Engineer: What is the target, and what are we starting from? These are the two sequences.
Target: MFKDDFNFAIRQEKYMAIMKKYPKCVPIVCESGSRGLHHMCRREFSVERTQTLAGVMWRIRRDAKVSETEALFVMVDGVVQPSSIEMGIIYDWAKDEDGWLYITYVKENTFGEEVKEVKEA
Starting nanobody: QVQLQESGGGLVQAGSSLRLACAATGSDFDDYRLGWYRQAPGKQRGMVAIIYSSSITKYADSVKGRFTISRDNAKNTVYLQMNSLKPEDTATYYCHAMKIIEEDGWWLLEDYWGQGTQVTVSS

A model of the two together, with the target as the first chain:
């Protein structure tokens, strides 16, 4: 986890470096929240504010090798976010004190929805 | 696969000078932001000096005027010249390299750390 690997001062310095170069973008830390999911090669990145979550999810599928038949969800502070939302909107209310937006992707075996409900039972 | 190796640490008397070097293997460092960080026992790792690919530099206030960061891109090496050393400069010194890569409309952060070299300044 990014917060385990780097202290607050270093996380903030990395945020400042990416924001100095791309000051109108959204700095994101994207991490797996599911056991057995492939990790993205690069979890620290920045995107334009108008980038939809759908576009981020498409890239997560490609990079984390999540098949098109598998469900993928993105959570912010444990709350699943709609795919049509722009990342800039999420950033405005959920950015961390260190400057980063933390998002978590989870892979559910949810073809048919019943699998997810079984996990919670 | 970038590897960073620091050298040049040691035990010196207060007022002495040391020069640290950090050599990189596995990648060309011309476009990296390079830096030196230090960590004393019981403290968090903190910035000492940064040198950008443009050769613009930045220093922690506690080392301004005493320390000089420089780079030799032909040798893939970054240096820290430390003058007028004080006991409070005692720490493990770490080399850091970072760049931002554009890929498919995203800006990806990539960074690497060395294993550190010990600097001990006796009074």
């Amino acid at each position: 986890m990014f917060k385990d690997d780097f202290n607050f001062a270093i996380r903030q310095e990395k945020y400042m470096a990416i924001m100095k170069k791309y000051p109108k973008c959204v700095p994101i830390v994207c991490e797996s929240g599911s056991r057995g999911l492939h990790h993205m090669c690069r979890r620290e990145f920045s995107v334009e504010r108008t980038q939809t979550l759908a576009g981020v999810m498409w890239r997560i599928r490609r990079d984390a090798k999540v098949s098109e038949t598998e469900a993928l969800f993105v959570m912010v502070d444990g709350v699943v976010q709609p795919s049509s939302i722009e990342m800039g909107i999420i950033y405005d209310w959920a950015k961390d004190e260190d400057g980063w937006l933390y998002i978590t992707y989870v892979k559910e075996n949810t073809f048919g929805e019943e699998v997810k409900e079984v996990k919670e039972a | 696969q970038v590897q960073l190796q620091e050298s040049g640490g040691g035990l010196v008397q207060a007022g002495s000078s040391l020069r640290l070097a950090c050599a990189a293997t596995g990648s060309d460092f011309d476009d990296y932001r390079l830096g030196w960080y230090r960590q004393a026992p019981g403290k968090q790792r903190g910035m000492v000096a940064i040198i950008y690919s443009s050769s613009i530099t930045k220093y922690a206030d506690s080392v301004k005027g005493r320390f000089t960061i420089s780079r030799d891109n032909a040798k893939n090496t970054v240096y820290l010249q430390m003058n007028s050393l004080k006991p409070e400069d005692t720490a493990t010194y770490y080399c850091h390299a970072m760049k931002i890569i554009e890929e498919d409309g995203w800006w990806l952060l990539e960074d690497y750390w060395g294993q550190g070299t010990q600097v001990t300044v006796s009074s």

Analyst: The target is an autophagy-related protein from Morchella, the morel fungi, and the sequence may be only one domain of it. The binder is a nanobody, numbered straight along its chain. Nothing here was measured in a laboratory: the structures and the binding outcomes are all computed predictions.

Engineer: What does the site look like?

Analyst: It combines a helix running from Ile10 to Lys21, a strand from Glu44 to Val47, and a second helix carrying Val56, Arg59 and Arg62. Greasy patches sit among many positive charges, with Glu13 and Glu44 as negative spots. The binder's third loop (CDR3) does most of the work. The backbones of its Trp107 and Leu109 pair with those of target Ser46 and Glu44, while its acidic residues face target lysines and arginines.

Engineer: The first candidate has phenylalanine in place of Asp104, methionine in place of Leu108 and isoleucine in place of Leu109, all in CDR3. What changes?

Analyst: Asp104 forms a salt bridge with target Arg62, Leu108 packs against Arg42 and Phe45, and Leu109 lies on Lys14 and Glu44. The candidate ranks about level with the starting design, which stays the working design. Phe104 finds no steady partner, and Met108 keeps the old contacts. Ile109 keeps its contacts and backbone pairing, and adds Ile18 and Trp100. Perhaps the extra greasy contact offsets the lost charge pair.

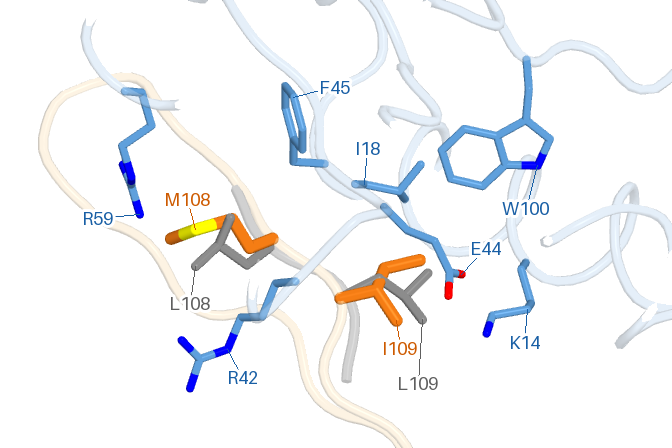
Isoleucine in place of Leu109 and methionine in place of Leu108, near target Lys14, Arg42 and Glu44, with old side chains gray, new ones orange and target residues blue. These views use one predicted model apiece and draw its polar contacts as dashes; the discussion ignores those that don't recur across predictions.

Engineer: Next, lysine in place of Leu109 and valine in place of Glu110. What do those positions do now?

Analyst: Leu109 packs on target Lys14 and Glu44, and Glu110 makes a salt bridge with Arg42. With both changes, predicted affinity falls sharply, so the working design stands. The model gives no reliable placement, so new contacts can't be read. One plausible problem is that Lys109 brings a positive charge close to the target's Lys14.

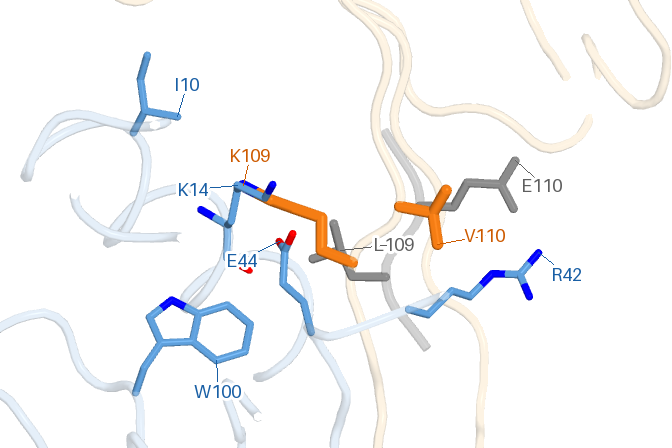
Lysine in place of Leu109 and valine in place of Glu110, laid onto the earlier design's pose near target Lys14, Arg42 and Glu44.

Engineer: Now arginine in place of Lys58, in the second loop (CDR2), with isoleucine in place of Leu108.

Analyst: Lys58 has no steady target contact, while Leu108 touches Arg42 and Phe45. This candidate is a better predicted binder and becomes the working design, carrying both changes forward. Arg58 now forms a salt bridge with target Glu13. Ile108 stays on Arg42 but loses Phe45, and neighboring Glu103 gains a salt bridge with Arg42. The new charge pair at Glu13 probably helps, though the two changes aren't separated.

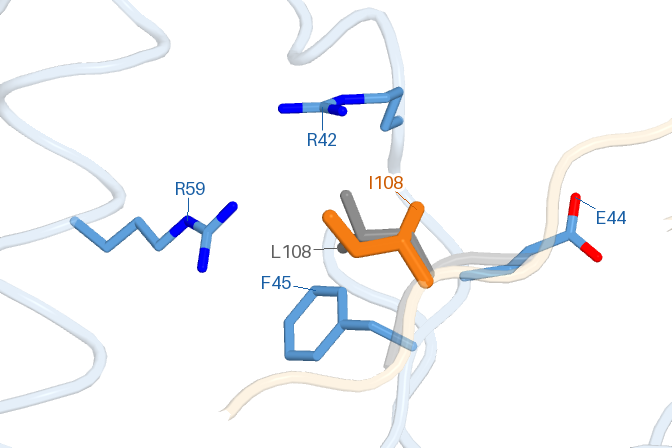
Isoleucine in place of Leu108, near target Arg42, Glu44, Phe45 and Arg59.

Engineer: What about phenylalanine in place of Leu109 and tyrosine in place of Asp111?

Analyst: Leu109 packs on target Lys14, Ile18 and Glu44. Asp111 pairs with Lys14, although it also sits near the like charge of Glu44. The pair of changes is predicted to destabilize the complex badly, and the working design is kept. No trustworthy pose emerges. Tyr111 has no negative charge to offer Lys14, which may be part of the trouble.

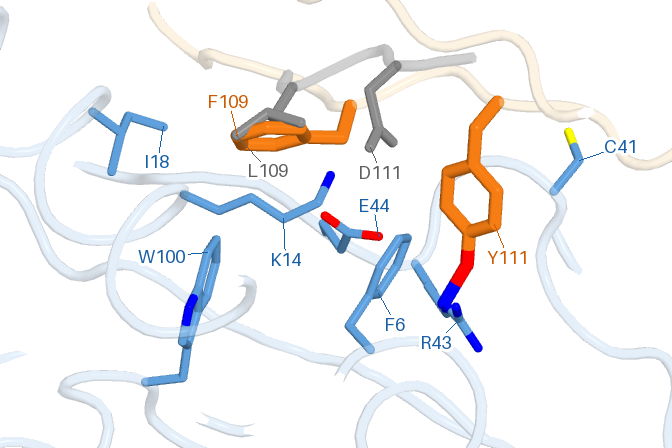
Phenylalanine in place of Leu109 and tyrosine in place of Asp111, near target Lys14, Ile18 and Glu44.

Engineer: The next candidate puts proline in place of Ile50, valine in place of Arg58 and leucine in place of Ile108.

Analyst: Ile50 only grazes target Glu13, Arg58 forms its salt bridge with that same residue, and Ile108 rests on Arg42. The candidate ranks far worse and is dropped. Pro50 does pack on Glu13, and Leu108 reaches Arg42, Phe45 and Arg59, but Val58 has no steady contact. Tyr37 also loses Glu13, and Met98 loses Ala17. The missing charge at 58 is a likely contributor, since Leu108 actually touches more than Ile108 did.

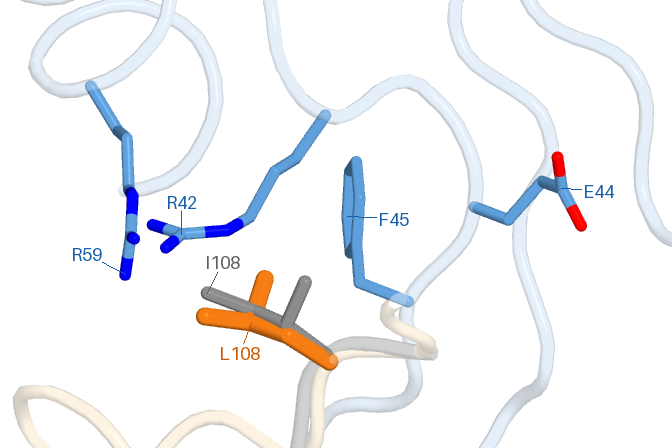
Leucine in place of Ile108, near target Arg42, Phe45 and Arg59.

Engineer: Then asparagine in place of Arg33, in the first loop (CDR1), and glutamine in place of Glu103.

Analyst: Arg33 has only light contact with target Glu13 and Ala17. Glu103 is busier, with salt bridges to Arg42 and Arg59 and a hydrogen bond from its backbone to Arg59. The modelled interaction gets much weaker, so neither change is kept. Asn33 just brushes Ala17. Gln103 still hydrogen-bonds to Arg59 but can't form a salt bridge, being uncharged. That loss between two arginines is a reasonable suspect.

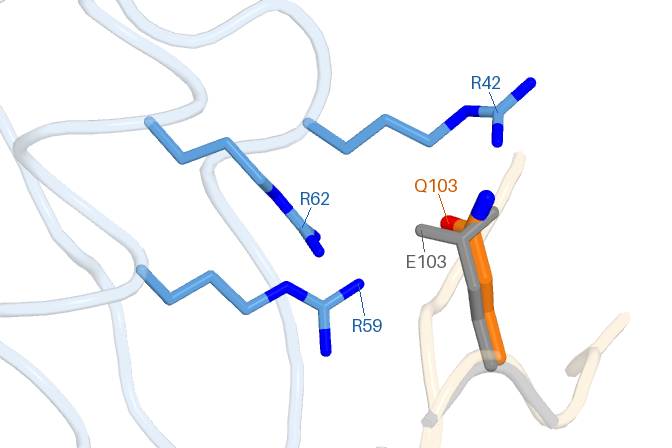
Glutamine in place of Glu103, near target Arg42, Arg59 and Arg62.

Engineer: Leucine in place of Ile100 and serine in place of Asp111?

Analyst: Ile100 sits on target Ile18, Lys21 and Tyr22, and Asp111 pairs with Lys14. Together the changes make a far poorer predicted binder, leaving the working design as it was. The interface isn't predicted with confidence. Leucine is about the same size as isoleucine and just as greasy, so the lost negative charge opposite Lys14 looks the likelier cause, without being proven.

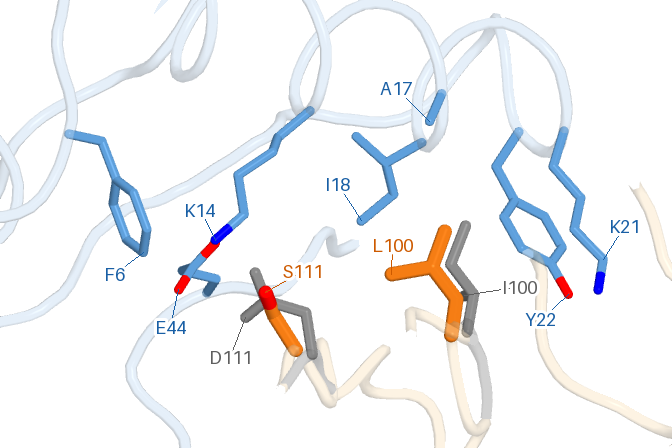
Leucine in place of Ile100 and serine in place of Asp111, laid onto the earlier design's pose near target Lys14, Ile18, Lys21 and Tyr22.

Engineer: Now threonine in place of Trp107 and asparagine in place of Leu109.

Analyst: Trp107 packs on target Tyr22, Cys25, Val47 and Glu48, hydrogen-bonds to Tyr22, and pairs by backbone with Ser46. Leu109 packs on Lys14, Ile18 and Glu44. Predicted affinity drops a long way, and the candidate is set aside. Its pose is too uncertain to show replacement contacts. Polar Asn109 is probably a poor match for greasy Ile18, but the Trp107 change could matter too.

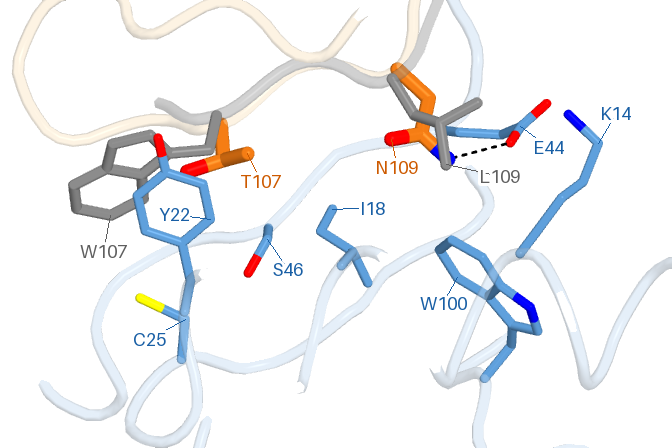
Threonine in place of Trp107 and asparagine in place of Leu109, near target Ile18, Tyr22, Glu44 and Ser46.

Engineer: Next come lysine in place of Arg33, leucine in place of Ile100 and threonine in place of Ile108.

Analyst: Arg33 lightly touches target Glu13 and Ala17, Ile100 packs on Ile18, Lys21 and Tyr22, and Ile108 covers Arg42. This one ranks far worse, and the working design carries on unchanged. Once more, there is no dependable pose to read. Lys33 keeps the positive charge and Leu100 keeps the greasy character, so the contacts don't explain the size of the fall.

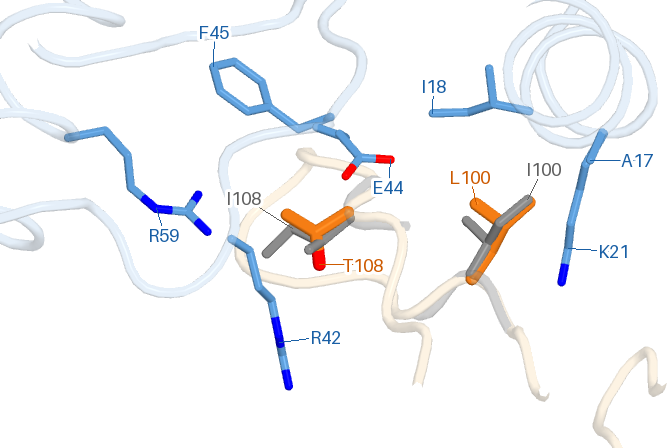
Leucine in place of Ile100 and threonine in place of Ile108, near target Ile18, Lys21, Arg42 and Phe45.

Engineer: And asparagine in place of Arg33 with leucine in place of Arg58?

Analyst: Arg33 has its light touch on target Glu13 and Ala17, and Arg58 holds the salt bridge with Glu13. The complex is predicted to be strongly destabilized, so both arginines stay. Asn33 only grazes Ala17, and Leu58 has no steady partner. Tyr37 also loses its packing on Glu13, and Trp107 its hydrogen bond to Tyr22. With both positive charges gone, Glu13 is left without a charged partner, which fits the result.

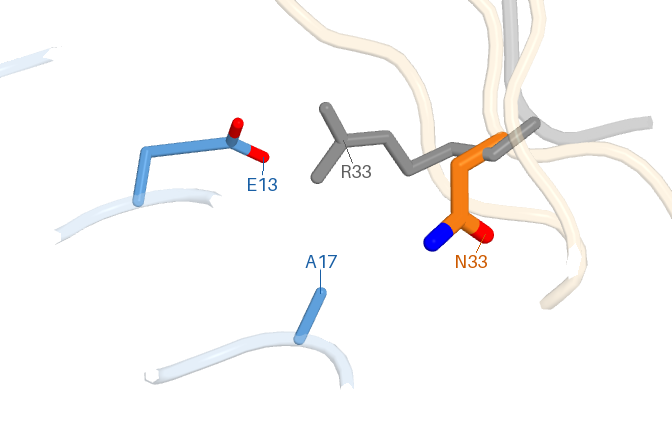
Asparagine in place of Arg33, near target Glu13 and Ala17.

Engineer: Consider valine in place of Ile100, methionine in place of Asp104 and aspartate in place of Leu109.

Analyst: Ile100 packs on target Ile18, Lys21 and Tyr22. Asp104 pairs with Arg62, and Leu109 lies on Lys14, Ile18 and Glu44. The modelled interaction becomes far weaker, and the candidate goes no further. No confident set of contacts replaces the old one. Asp109 would place a negative charge near target Glu44, and that repulsion may contribute.

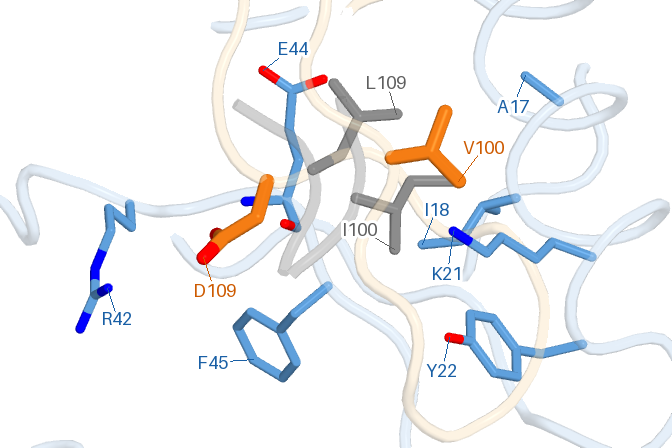
Aspartate in place of Leu109 and valine in place of Ile100, laid onto the earlier design's pose near target Ile18, Lys21, Tyr22 and Glu44.

Engineer: Now alanine in place of Trp106, glycine in place of Trp107 and phenylalanine in place of Ile108.

Analyst: Trp106 packs on target Phe45, Val47, Val56 and Arg59 and hydrogen-bonds to Gln51. Trp107 covers Tyr22, Cys25, Val47 and Glu48, and Ile108 rests on Arg42. Predicted binding is essentially unchanged, so the working design keeps its place. Ala106 makes only slight contact, and Gly107 retains just its backbone pairing with Ser46. Phe108 spreads over Arg42, Phe45 and Arg59, which may offset part of the loss. The contacts alone don't fully explain the tie.

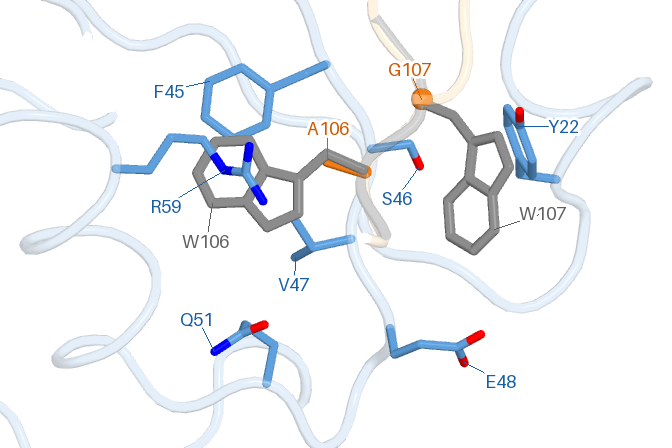
Glycine in place of Trp107 and alanine in place of Trp106, near target Tyr22, Phe45, Val47 and Arg59.

Engineer: Then tyrosine in place of Arg58, glutamate in place of Met98 and arginine in place of Ile108.

Analyst: Arg58 pairs with target Glu13, Met98 packs on Ala17, and Ile108 sits on Arg42. Predicted affinity falls steeply, and all three changes are discarded. The model doesn't settle on a pose. Arg108 would set one positive charge against another at target Arg42, a probable handicap among several possible ones.

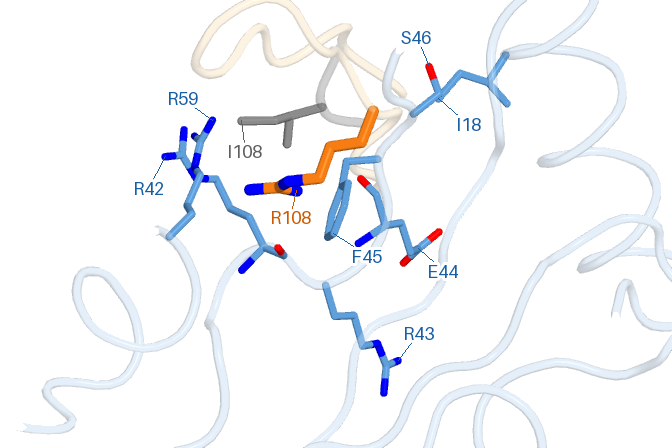
Arginine in place of Ile108, laid onto the earlier design's pose near target Arg42, Glu44, Phe45 and Arg59.

Engineer: What of lysine in place of Arg33, arginine in place of Leu109 and phenylalanine in place of Asp111?

Analyst: Arg33 touches target Glu13 and Ala17 lightly, Leu109 packs on Lys14, Ile18 and Glu44, and Asp111 pairs with Lys14. The result is a much poorer predicted binder, and the working design remains. Its contacts can't be assigned with any confidence. Adding a positive charge at 109 and removing the negative one at 111 both seem ill suited to Lys14.

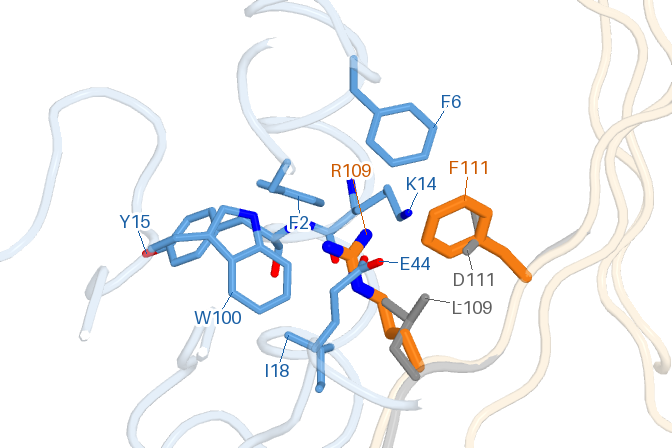
Arginine in place of Leu109 and phenylalanine in place of Asp111, laid onto the earlier design's pose near target Lys14, Ile18 and Glu44.

Engineer: Next, isoleucine in place of Met98, histidine in place of Trp107 and phenylalanine in place of Glu110.

Analyst: Met98 packs on target Ala17. Trp107 covers Tyr22, Cys25, Val47 and Glu48, and Glu110 packs on and pairs with Arg42. The candidate ranks better and becomes the working design, with all three changes kept. Ile98 reaches Lys14 as well as Ala17. His107 keeps Tyr22 and the backbone pairing with Ser46, and Phe110 still packs on Arg42 without the salt bridge. Tyr37 loses its Glu13 contacts, so this isn't gain everywhere. The wider greasy contact at 98 may help, but no single change can take the credit.

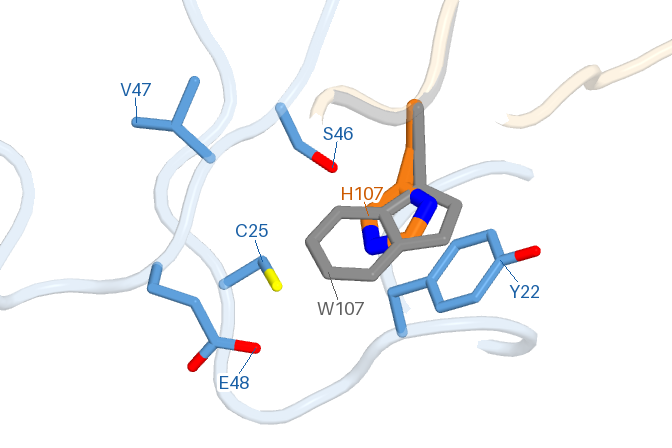
Histidine in place of Trp107, near target Tyr22, Cys25, Ser46, Val47 and Glu48.

Engineer: From there, valine in place of Glu103, glutamine in place of Ile108 and asparagine in place of Leu109.

Analyst: Glu103 bridges target Arg42 and Arg59, Ile108 packs on Arg42 and Phe45, and Leu109 packs on Lys14, Ile18 and Glu44. These changes are predicted to destabilize the complex severely, and none is adopted. There is no firm pose to inspect. Val103 can't answer the two arginines with a negative charge, a likely part of the loss.

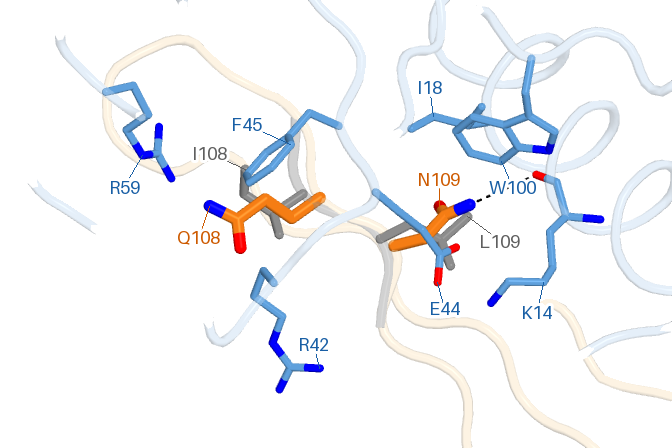
Asparagine in place of Leu109 and glutamine in place of Ile108, near target Lys14, Ile18, Arg42 and Phe45.

Engineer: Now aspartate in place of Ser53, in CDR2, and alanine in place of Trp106.

Analyst: Ser53 has no steady target contact. Trp106 packs on Phe45, Val47, Val56 and Arg59 and hydrogen-bonds to Gln51. The candidate ranks far below the working design, which is retained. The new interface is not confidently modelled. Losing a large aromatic could account for it, yet Ala106 was tolerated in an earlier combination, so the cause stays open.

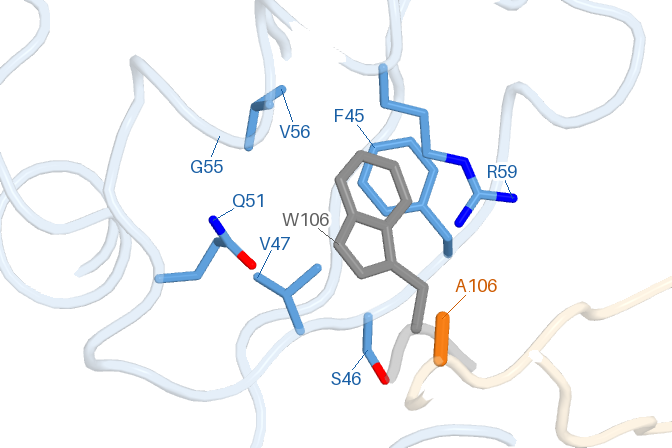
Alanine in place of Trp106, laid onto the earlier design's pose near target Phe45, Val47, Gln51, Val56 and Arg59.

Engineer: And valine in place of Ile50, glutamate in place of Asp104 and glycine in place of Phe110?

Analyst: Ile50 hardly meets target Glu13, Asp104 pairs with Arg62, and Phe110 packs on Arg42. The modelled interaction weakens greatly, so the working design is unchanged. No reliable contacts are predicted. Glu104 keeps the negative charge, whereas Gly110 has no side chain to cover Arg42, so the latter is the easier loss to suspect.

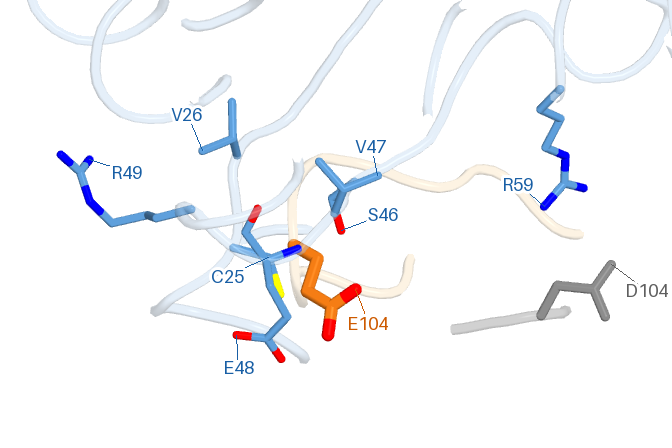
Glutamate in place of Asp104, laid onto the earlier design's pose near target Ser46, Val47, Arg49 and Arg59.

Engineer: Which design comes out on top, and how does it differ from the start?

Analyst: The best is the current working design, which ranks far better than the start by prediction. It carries arginine at 58, isoleucine at 108 and 98, histidine at 107 and phenylalanine at 110.
Best design: QVQLQESGGGLVQAGSSLRLACAATGSDFDDYRLGWYRQAPGKQRGMVAIIYSSSITRYADSVKGRFTISRDNAKNTVYLQMNSLKPEDTATYYCHAIKIIEEDGWHILFDYWGQGTQVTVSS

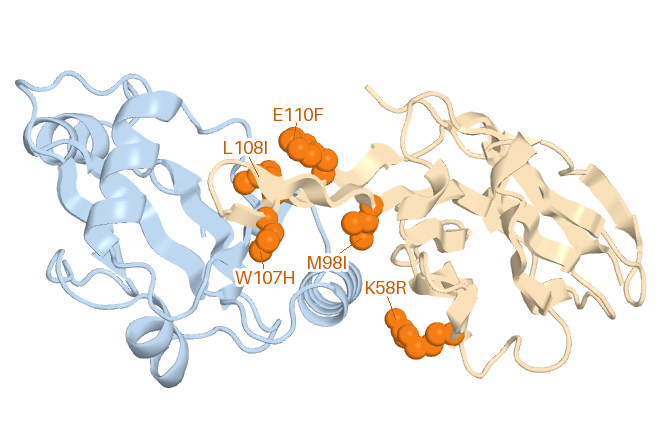
The whole final complex, with the target pale blue, the binder pale orange and the side chains that differ from the start shown as orange spheres.

Engineer: So what does this target want from a binder?

Analyst: The predictions favor a CDR3 that pairs its backbone with target Glu44 and Ser46 and matches the charges around them. Position 109 wants a greasy, branched side chain: leucine serves, isoleucine held level, and every candidate with a charged, asparagine or phenylalanine residue there fell far behind. Position 100 favors isoleucine over Ile18, Lys21 and Tyr22, though its replacements always came with other changes.

Negative charge suits 103, facing Arg42 and Arg59, and 111, facing Lys14. Every candidate that removed either one did far worse, always in company. Asp104 pairs with Arg62, but its role is less certain, because one candidate without that charge held level. On the other side, arginine at 58 suits Glu13, and Arg33 can join it there.

Some positions are more forgiving. Position 108 accepts several greasy residues over Arg42 and Phe45, while candidates with threonine, glutamine or arginine there failed. Isoleucine at 98 and phenylalanine at 110 belong to the best design, but their separate effects are unknown. At 107, histidine works and even glycine was tolerated once. Trp106 makes broad contact, yet its replacement by alanine gave mixed results.

The things to avoid are positive charge beside Lys14 or Arg42, negative charge beside Glu44, and the loss of acidic partners for the target's arginines and lysines. Because the changes came in groups, these remain predicted preferences, best tested one change at a time.